Designing a minibinder against a bacterial CHRD domain-containing protein

The target is a bacterial CHRD domain-containing protein, and the sequence used here may be just one domain of it. The site is a face of beta strands, rich in phenylalanine and bordered by loops.

Target sequence: MRQSRMYSGVIALALGTLLSTAGPAMAAENFGAHLNGGQETNPSTISTNGTGFLFATLNDAENAINYTLVYFDLQSPATVAHIHLGAPGVTGGVIAPLCGQGTAPACPASGAFLNGTIVASDVLAVQGIAAGDFAALVRAMRSGLTYANVHNVLFPSGEIRGQILQ

Starting design, a 78-residue minibinder: MEKLLQVVQNMKLSDADKAKIKKYIKEIFASYKKGEKPTPANLEKLDFIFKVALGSDSVTHRDMLAFMKEFQKVADEQ

Predicted structure:
């Protein structure tokens, strides 16, 4: 009931609260990723005008990441987006969904904004990380070992990718 | 608001794009209230801002982080 009708409402809430932290006391721990075809690695760089940005904020309790994902000019409508565990230039497995999978919002077509929240139950088992291990996700993000990736029918392995950095 | 507009001014974009982005930021926040849906007109202004910034090779990771941080601060003050 609350999942599939959230596109416009999610964008509205995101704009109004765009990456708000839970409290006023701390500067949020912020992460960002510029996504483009040049960073794709599976199997190769994608020549595309597609571009995107992930902005993600870890709350003070270190038990939730709030994010905004934007993307434009994709060659095919987005079907799913993820955070992957992989060093720069390395293909890695999925550690958490951003859209189109699990409890994450549906992926809007290109030219869209979406927000979501990642909590422990969204963390998938991958490459030595146990399902639900939110602290391991945070450590990987802090170490620059994660990337955002947007997939579609034309590029099932991803059209645009960006390393998540502080 | 002043810091947000300064972040835009410091981006490596054309003067025309900077001016239009700054204009749209002011228009969005003139009518925006925290917790309310943006109008369709304000959504179009946001689309322009992000498409211009994300479509530019010269706008850096640090610029976008600074922009999103300051944008969030202004939004939270509404």
């Amino acid at each position: 009931m609350r999942q599939s009708r959230m596109y416009s409402g999610v964008i509205a809430l995101a704009l109004g609260t765009l990456l708000s932290t839970a409290g006023p006391a701390m500067a949020a721990e912020n992460f960002g990723a510029h996504l483009n075809g040049g960073q794709e690695t599976n199997p190769s760089t994608i020549s595309t005008n597609g571009t995107g940005f992930l902005f993600a904020t870890l709350n003070d309790a270190e038990n939730a990441i709030n994010y905004t994902l934007v993307y434009f000019d994709l060659q095919s409508p987005a079907t799913v987006a993820h955070i992957h565990l992989g060093a720069p230039g390395v293909t890695g497995g999925v550690i958490a969904p951003l859209c189109g999978q699990g409890t994450a919002p549906a992926c809007p077509a290109s030219g869209a904004f979406l927000n979501g929240t990642i909590v422990a139950s969204d963390v998938l088992a991958v490459q030595g990380i146990a399902a639900g291990d939110f602290a391991a996700l945070v450590r990987a993000m802090r170490s620059g070992l994660t990337y955002a990736n947007v997939h579609n029918v034309l590029f099932p392995s991803g059209e645009i990718r960006g390393q998540i950095l502080q | 608001m002043e810091k947000l507009l300064q972040v835009v001014q410091n981006m490596k974009l054309s003067d025309a794009d900077k001016a239009k982005i700054k204009k749209y930021i002011k228009e969005i926040f003139a009518s925006y209230k925290k917790g309310e849906k943006p109008t369709p007109a304000n959504l179009e202004k946001l689309d322009f801002i992000f498409k211009v910034a994300l479509g530019s090779d010269s706008v850096t990771h640090r610029d976008m982080l600074a922009f999103m941080k300051e944008f969030q601060k202004v939004a939270d003050e509404q």

The structures and binding effects below, however plausible, are computed rather than measured.

The binder starts with helices 3 and 4 against the site. From helix 3, Leu46, Phe50 and Leu54 cover a patch that includes target Phe53, Val70, Phe72 and Phe113, while Lys51 forms a salt bridge with target Asp73. From helix 4, His61, Met64, Leu65 and Met68 span target Phe31, Gly32, His34, Phe53, Phe55 and Leu165. Each mutant is built on and compared with the baseline, the best design so far.

Once p.Leu46Thr, p.Phe50Leu and p.Gln72Asp are adopted, the binder is predicted to bind the target far more loosely. In the baseline, binder Leu46 and Phe50 both rest on target Phe113, with Phe50 also reaching Val70 and Phe72, while binder Gln72 only grazes the target. The mutant has no reliable pose. Shrinking neighbouring hydrophobic side chains may explain this, but no mutation can be singled out. The baseline stays.

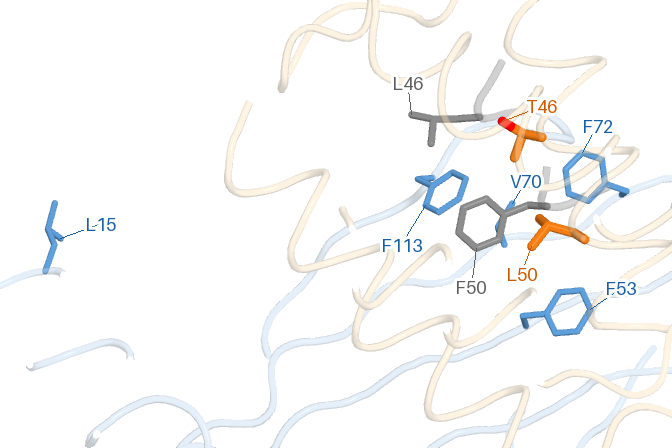
Binder p.Phe50Leu and p.Leu46Thr near target Phe53, Val70, Phe72 and Phe113, with old side chains gray, new ones orange and target residues blue. The close-ups each come from a single predicted structure, whose polar contacts are dashed; a bond that most other predictions lack is treated as absent in the text.

The modelled interaction between the target and the p.Gly55Asn mutant benefits greatly. Binder Gly55, in helix 3, has no lasting target contact, and asparagine only brushes target Thr51. The pose shifts, however: binder Leu54 now packs against Thr51, and binder His61 gains a hydrogen bond to the backbone of target Gln166. The gain probably comes from this reseating, perhaps helped by replacing a flexible glycine in a helix. The mutant becomes the baseline.

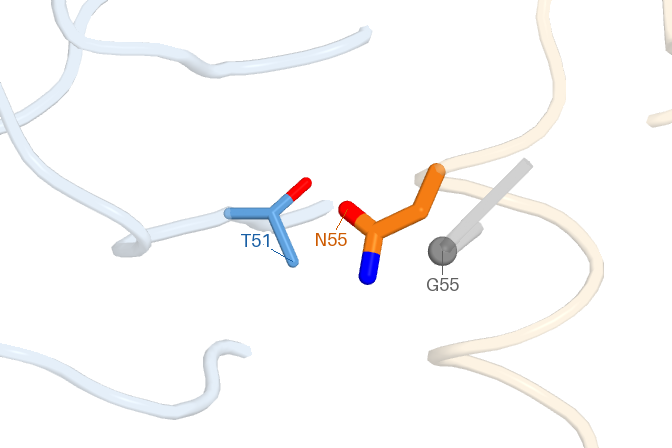
Binder p.Gly55Asn beside target Thr51.

Per the model, binding after p.Asp47Trp moves upward. Binder Asp47, in helix 3, lies against target Phe72, an unpromising partner for a carboxylate. Tryptophan keeps that contact, extends to target Gly111 and hydrogen bonds to the backbone of Ala112. Binder Phe50 also gains target Phe53, although binder Leu54 loses its packing on target Gly52 and a backbone hydrogen bond to His34. A larger side chain with a hydrogen bond donor seems to suit this edge of the site. Trp47 is carried forward.

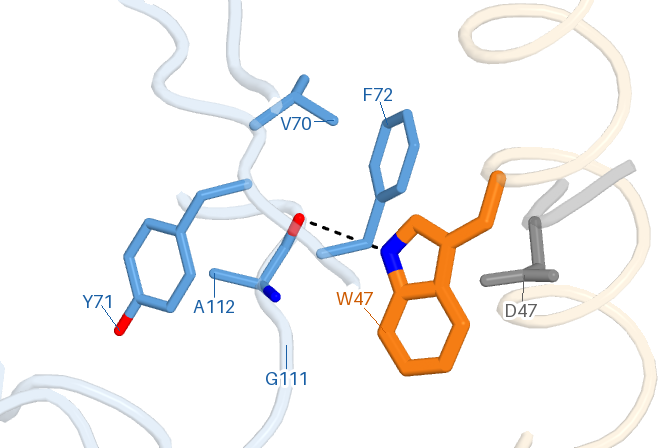
Binder p.Asp47Trp among target Val70, Phe72, Gly111 and Ala112.

With p.Pro38Phe in place, the binder is expected to hold the target far more loosely. Binder Pro38 sits in the loop before helix 3 and packs against target Phe113. The mutant cannot be placed with confidence, so there are no new contacts to explain the loss. The loop may accommodate the larger ring poorly in this particular background. The baseline keeps Pro38.

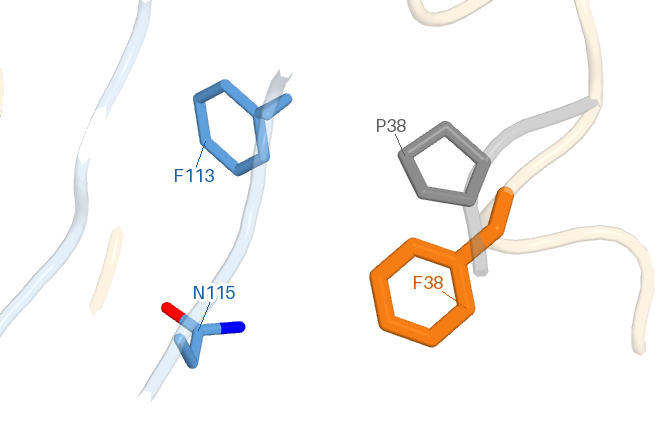
Binder p.Pro38Phe, overlaid on the baseline pose, near target Phe113 and Asn115.

The predicted interaction suffers badly in the mutant carrying p.Leu46Lys, p.Phe50Ser and p.Leu54Phe, all in helix 3. Binder Lys46 still lies on target Phe113, but brings a charge to a hydrophobic spot. Of the target residues under binder Phe50, namely Phe53, Val70, Phe72 and Phe113, serine retains only Phe72. Binder Phe54 keeps target Phe53 but gives up His34 and Thr51, and binder Phe71 comes off target Phe113. Thinner hydrophobic packing is the likely cause, though the blame cannot be divided. None of these mutations is kept.

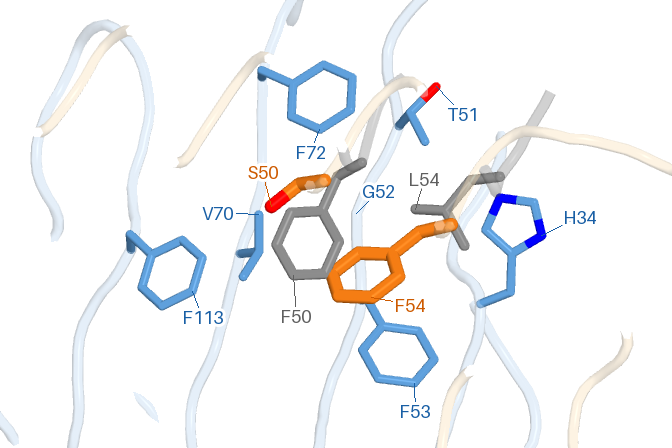
Binder p.Phe50Ser and p.Leu54Phe against target His34, Thr51, Phe53, Val70, Phe72 and Phe113.

Computed binding after p.Ile25Val moves neither up nor down to any clear degree. Binder position 25 is in helix 2 and makes no sustained target contact with either side chain. Removing a methyl group away from the interface appears to be tolerated, and the baseline is unchanged.

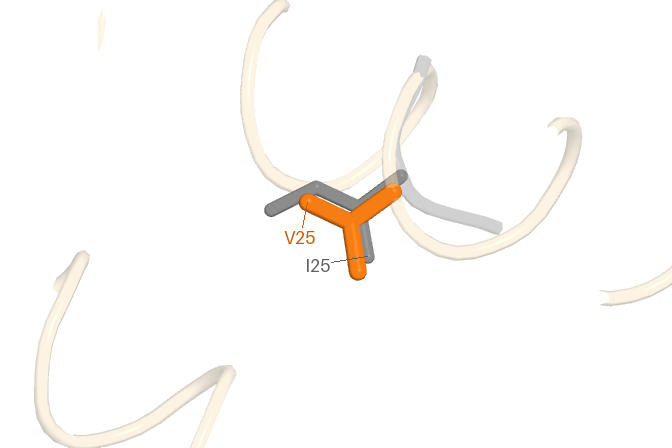
Binder p.Ile25Val, with no target residue close enough to be drawn.

Once p.His61Tyr is introduced, the binder is predicted to bind more loosely. Binder His61, in helix 4, packs on target Gly32 and Leu165 and hydrogen bonds to the backbones of Leu165 and Gln166. Tyrosine trades the Gln166 bond for one to the Gly32 backbone and adds packing on target Phe53. Elsewhere, binder Phe50 loses target Phe53 and binder Leu65 loses target Phe31. The longer ring seems to find its contacts at the expense of other residues' fit. His61 stays.

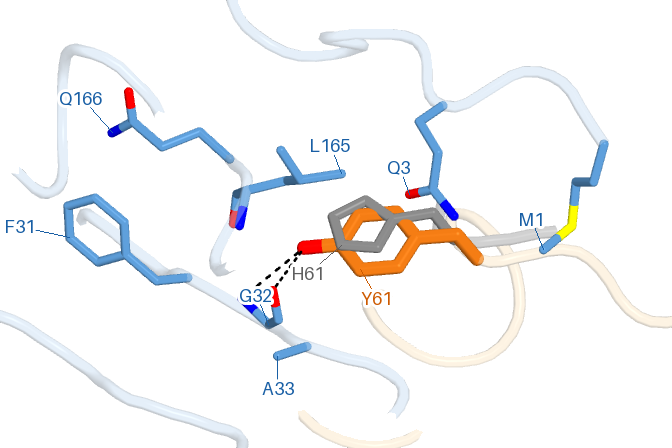
Binder p.His61Tyr near target Phe31, Gly32, Leu165 and Gln166.

The modelled interaction with the p.Lys69Ala mutant is essentially unaffected. Binder Lys69, in helix 4, only skims target Asn30 and Phe55, and alanine does the same. Neither the length nor the charge of lysine appears to contribute much here. The baseline is retained.

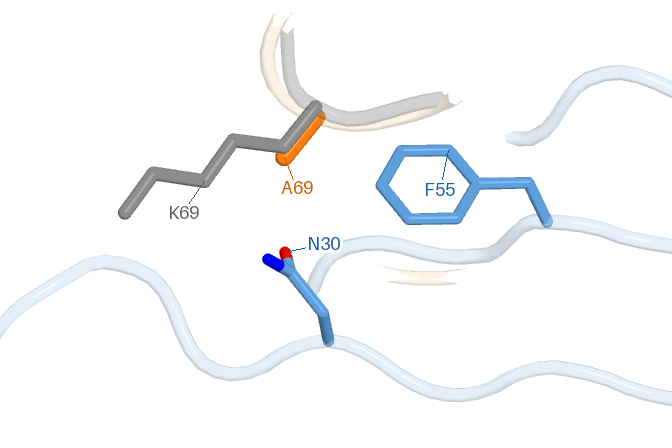
Binder p.Lys69Ala beside target Asn30 and Phe55.

Per the model, binding after p.Asp76Glu stays about level. Binder Asp76, near the end of helix 4, hydrogen bonds to target Ser20 in the starting design, but has no persistent contact in the present baseline. Glutamate keeps the charge and finds no partner despite its extra reach. It is not adopted.

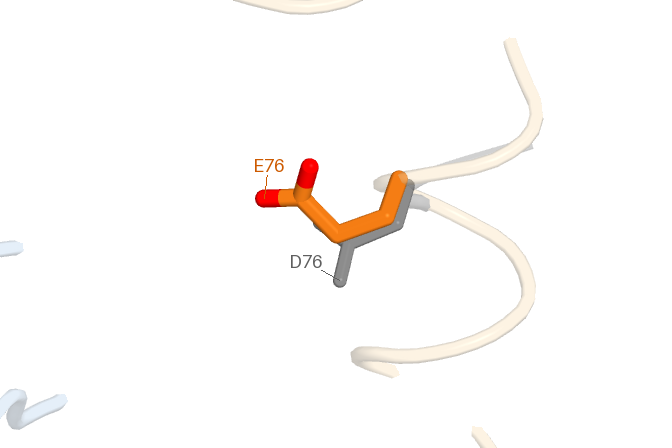
Binder p.Asp76Glu, with no target residue near enough to appear.

With p.Met68Leu, p.Phe71Leu and p.Gln72Arg together in helix 4, the binder is expected to bind far more loosely. Binder Met68 spans target Phe53, Phe55 and Thr68, whereas leucine keeps Thr68 and moves onto Phe113. Binder Leu71 hardly reaches target Phe113, on which Phe71 packs. Binder Gln72 rests on target Phe55 and hydrogen bonds to Thr68, but arginine bonds to the Gly111 backbone instead. The whole pose differs, suggesting that this set of side chains cannot hold helix 4 in its former seat, though no single culprit is isolated. The baseline stands.

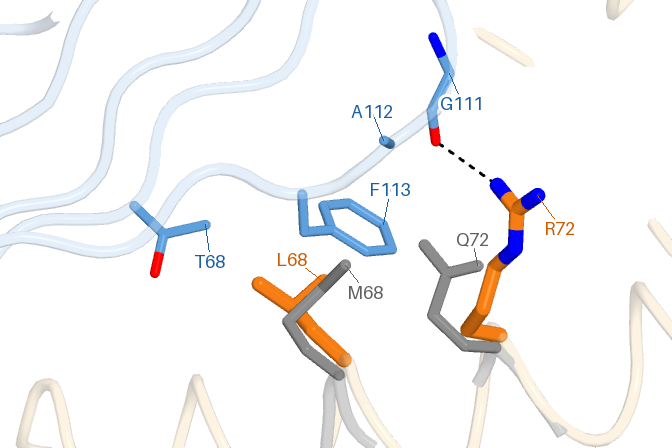
Binder p.Met68Leu and p.Gln72Arg near target Thr68, Gly111 and Phe113, with the old binder overlaid on the new pose.

The predicted interaction between the target and the p.Phe50Thr mutant suffers severely. Binder Phe50 bridges target Phe53, Val70, Phe72 and Phe113, and with threonine no dependable pose emerges. A short, polar, beta-branched residue presumably cannot fill this hydrophobic space, and it is also less suited to a helix. This mutation isolates position 50, and agrees with the losses in the combinations that put leucine or serine there. Phe50 remains.

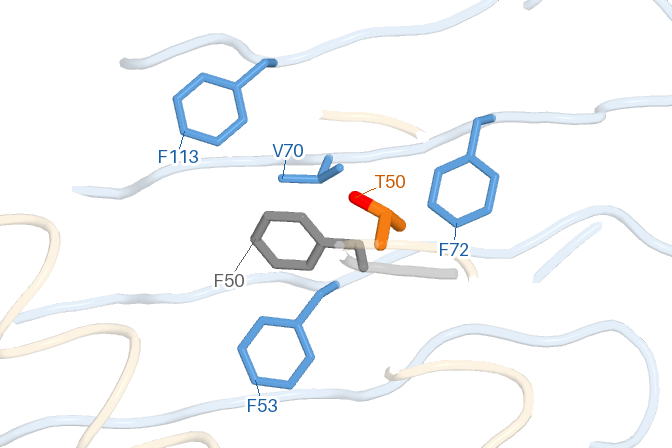
Binder p.Phe50Thr, overlaid on the baseline pose, facing target Phe53, Val70, Phe72 and Phe113.

Computed binding after p.Leu43Trp moves sharply downward. Binder Leu43, early in helix 3, packs against target Phe113, and the mutant has no trustworthy placement. Binder Pro38, Leu46 and Phe50 already gather around that same ring, so an indole may simply crowd the area. The baseline keeps Leu43.

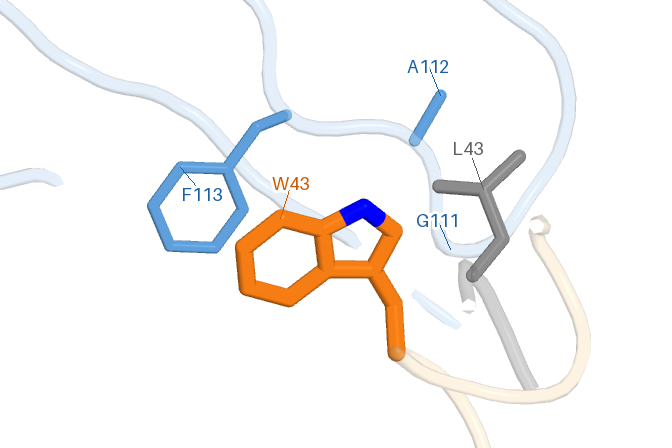
Binder p.Leu43Trp near target Gly111, Ala112 and Phe113.

Once p.Gln72His is made, the binder is predicted to bind much as before. Like glutamine, histidine at binder position 72 packs on target Phe55 and hydrogen bonds to target Thr68. The two polar side chains have similar reach and apparently do the same job. The baseline does not change.

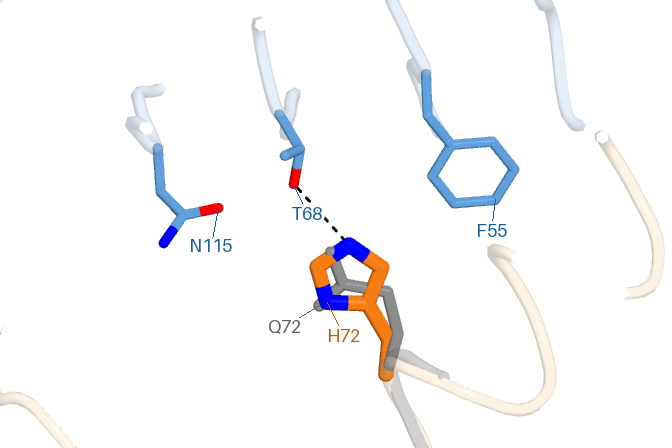
Binder p.Gln72His beside target Phe55 and Thr68.

The modelled interaction suffers heavily in the mutant combining p.Phe50Trp, p.Met68Val and p.Lys69Glu. No convincing pose is found, so only the old contacts offer clues. Tryptophan may be too large for the space binder Phe50 occupies between target Phe53 and Phe113, and valine may be too short to span target Phe53, Phe55 and Thr68 as binder Met68 does. Binder Lys69 is peripheral, but the effect of reversing its charge is not tested alone. All three mutations are dropped.

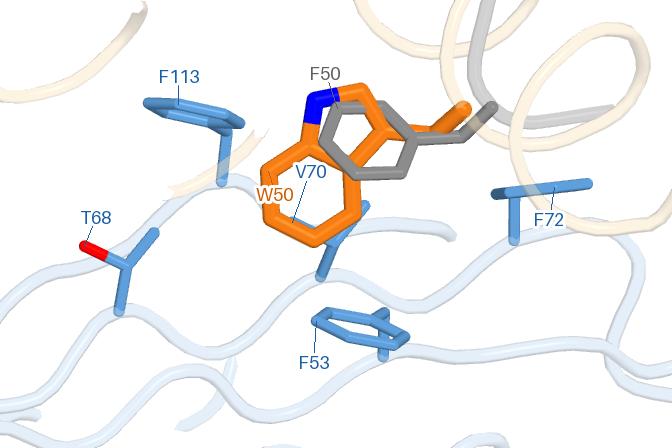
Binder p.Phe50Trp, overlaid on the baseline pose, near target Phe53, Val70, Phe72 and Phe113.

Per the model, binding after p.Pro38Phe, p.Trp47Arg and p.Gln72Asn moves upward. Binder Arg47 gives up tryptophan's contacts with target Gly111 and Ala112, but stays on Phe72 and forms a salt bridge with Asp73. Binder Asn72 keeps the hydrogen bond to target Thr68 while leaving Phe55, and binder Phe38 makes only glancing contact with target Phe113. Meanwhile, binder Lys51 shifts its packing from target Phe72 to Asp73 and hydrogen bonds to the Asn49 backbone, and binder Met68 gains target Phe113.

The new charge pairing is a plausible contributor, but no mutation can be credited individually. Since p.Pro38Phe alone gives a large predicted loss, its effect appears to depend on its companions, in a way the contacts do not explain. This mutant becomes the baseline, with all three mutations.

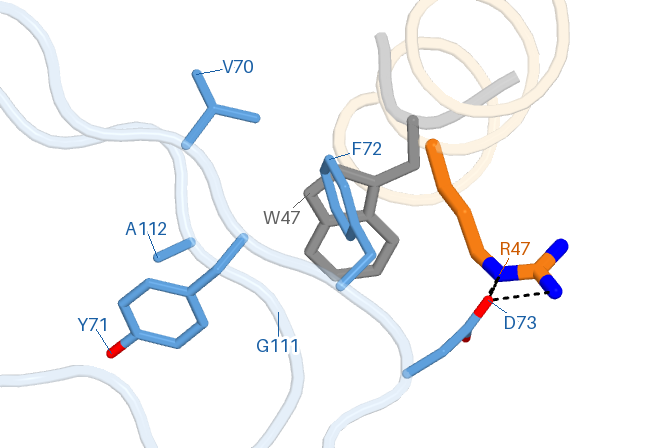
Binder p.Trp47Arg among target Phe72, Asp73, Gly111 and Ala112.

With p.Lys69Ser, the binder is expected to bind about as before. Serine at this helix 4 position skims target Asn30 and Phe55, as lysine does. Binder Leu54 loses its packing on target Thr51, without evident cost. Together with the alanine result, this suggests that position 69 is permissive. The baseline keeps Lys69.

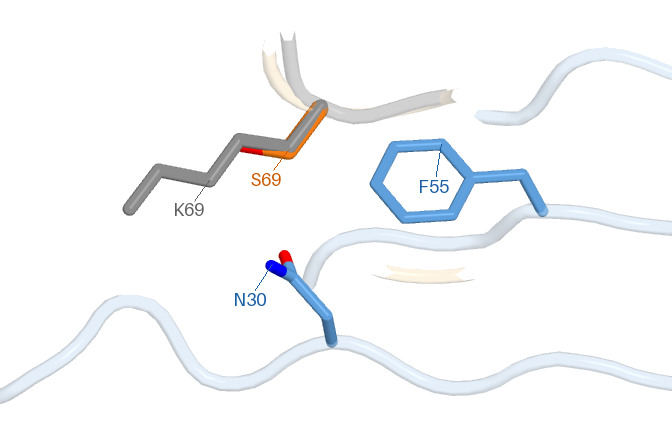
Binder p.Lys69Ser beside target Asn30 and Phe55.

The best design overall carries p.Pro38Phe, p.Asp47Arg, p.Gly55Asn and p.Gln72Asn relative to the start. Its predicted binding is far better than the starting design's, and its interface is modelled with confidence.

Final design: MEKLLQVVQNMKLSDADKAKIKKYIKEIFASYKKGEKFTPANLEKLRFIFKVALNSDSVTHRDMLAFMKEFNKVADEQ

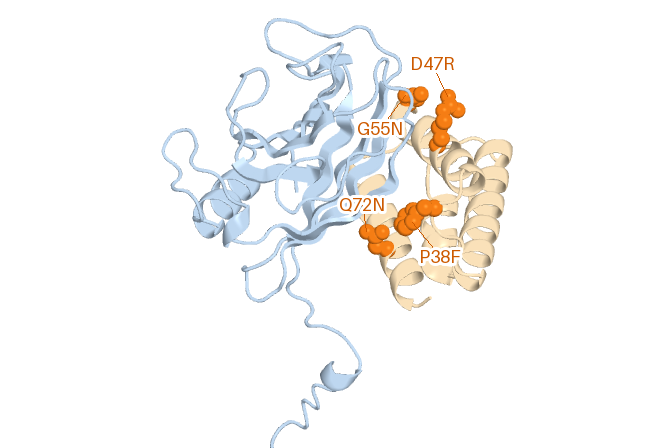
The whole final complex, with the target pale blue, the binder pale orange and side chains that differ from the start as orange spheres.

The predictions favor a binder that covers the target's aromatic face with closely fitting hydrophobic side chains. Binder Phe50 is the best-supported anchor, lying across target Phe53, Val70, Phe72 and Phe113, and every mutant that replaces it fares far worse. Binder Leu46, Leu54, Met68 and Phe71 extend that cover and look worth keeping, although they are changed only in combinations. Binder Met64 and Leu65 also pack on this face but are untested.

Around the rim, the predictions favor histidine at binder position 61 for the backbone of target Leu165 and Gln166, and asparagine over glycine at 55. Position 47 suits a long side chain that lies on target Phe72 and offers a polar contact, with Arg47 joining Lys51 at target Asp73 in the best design. Position 72 accepts glutamine, histidine or asparagine, each hydrogen bonding to target Thr68. Binder positions 25, 69 and 76 tolerate the single mutations tried, without gain. The predictions argue against shrinking the hydrophobic core or making it polar, against tryptophan at 43 or tyrosine at 61, and against taking Phe38 without its accompanying mutations.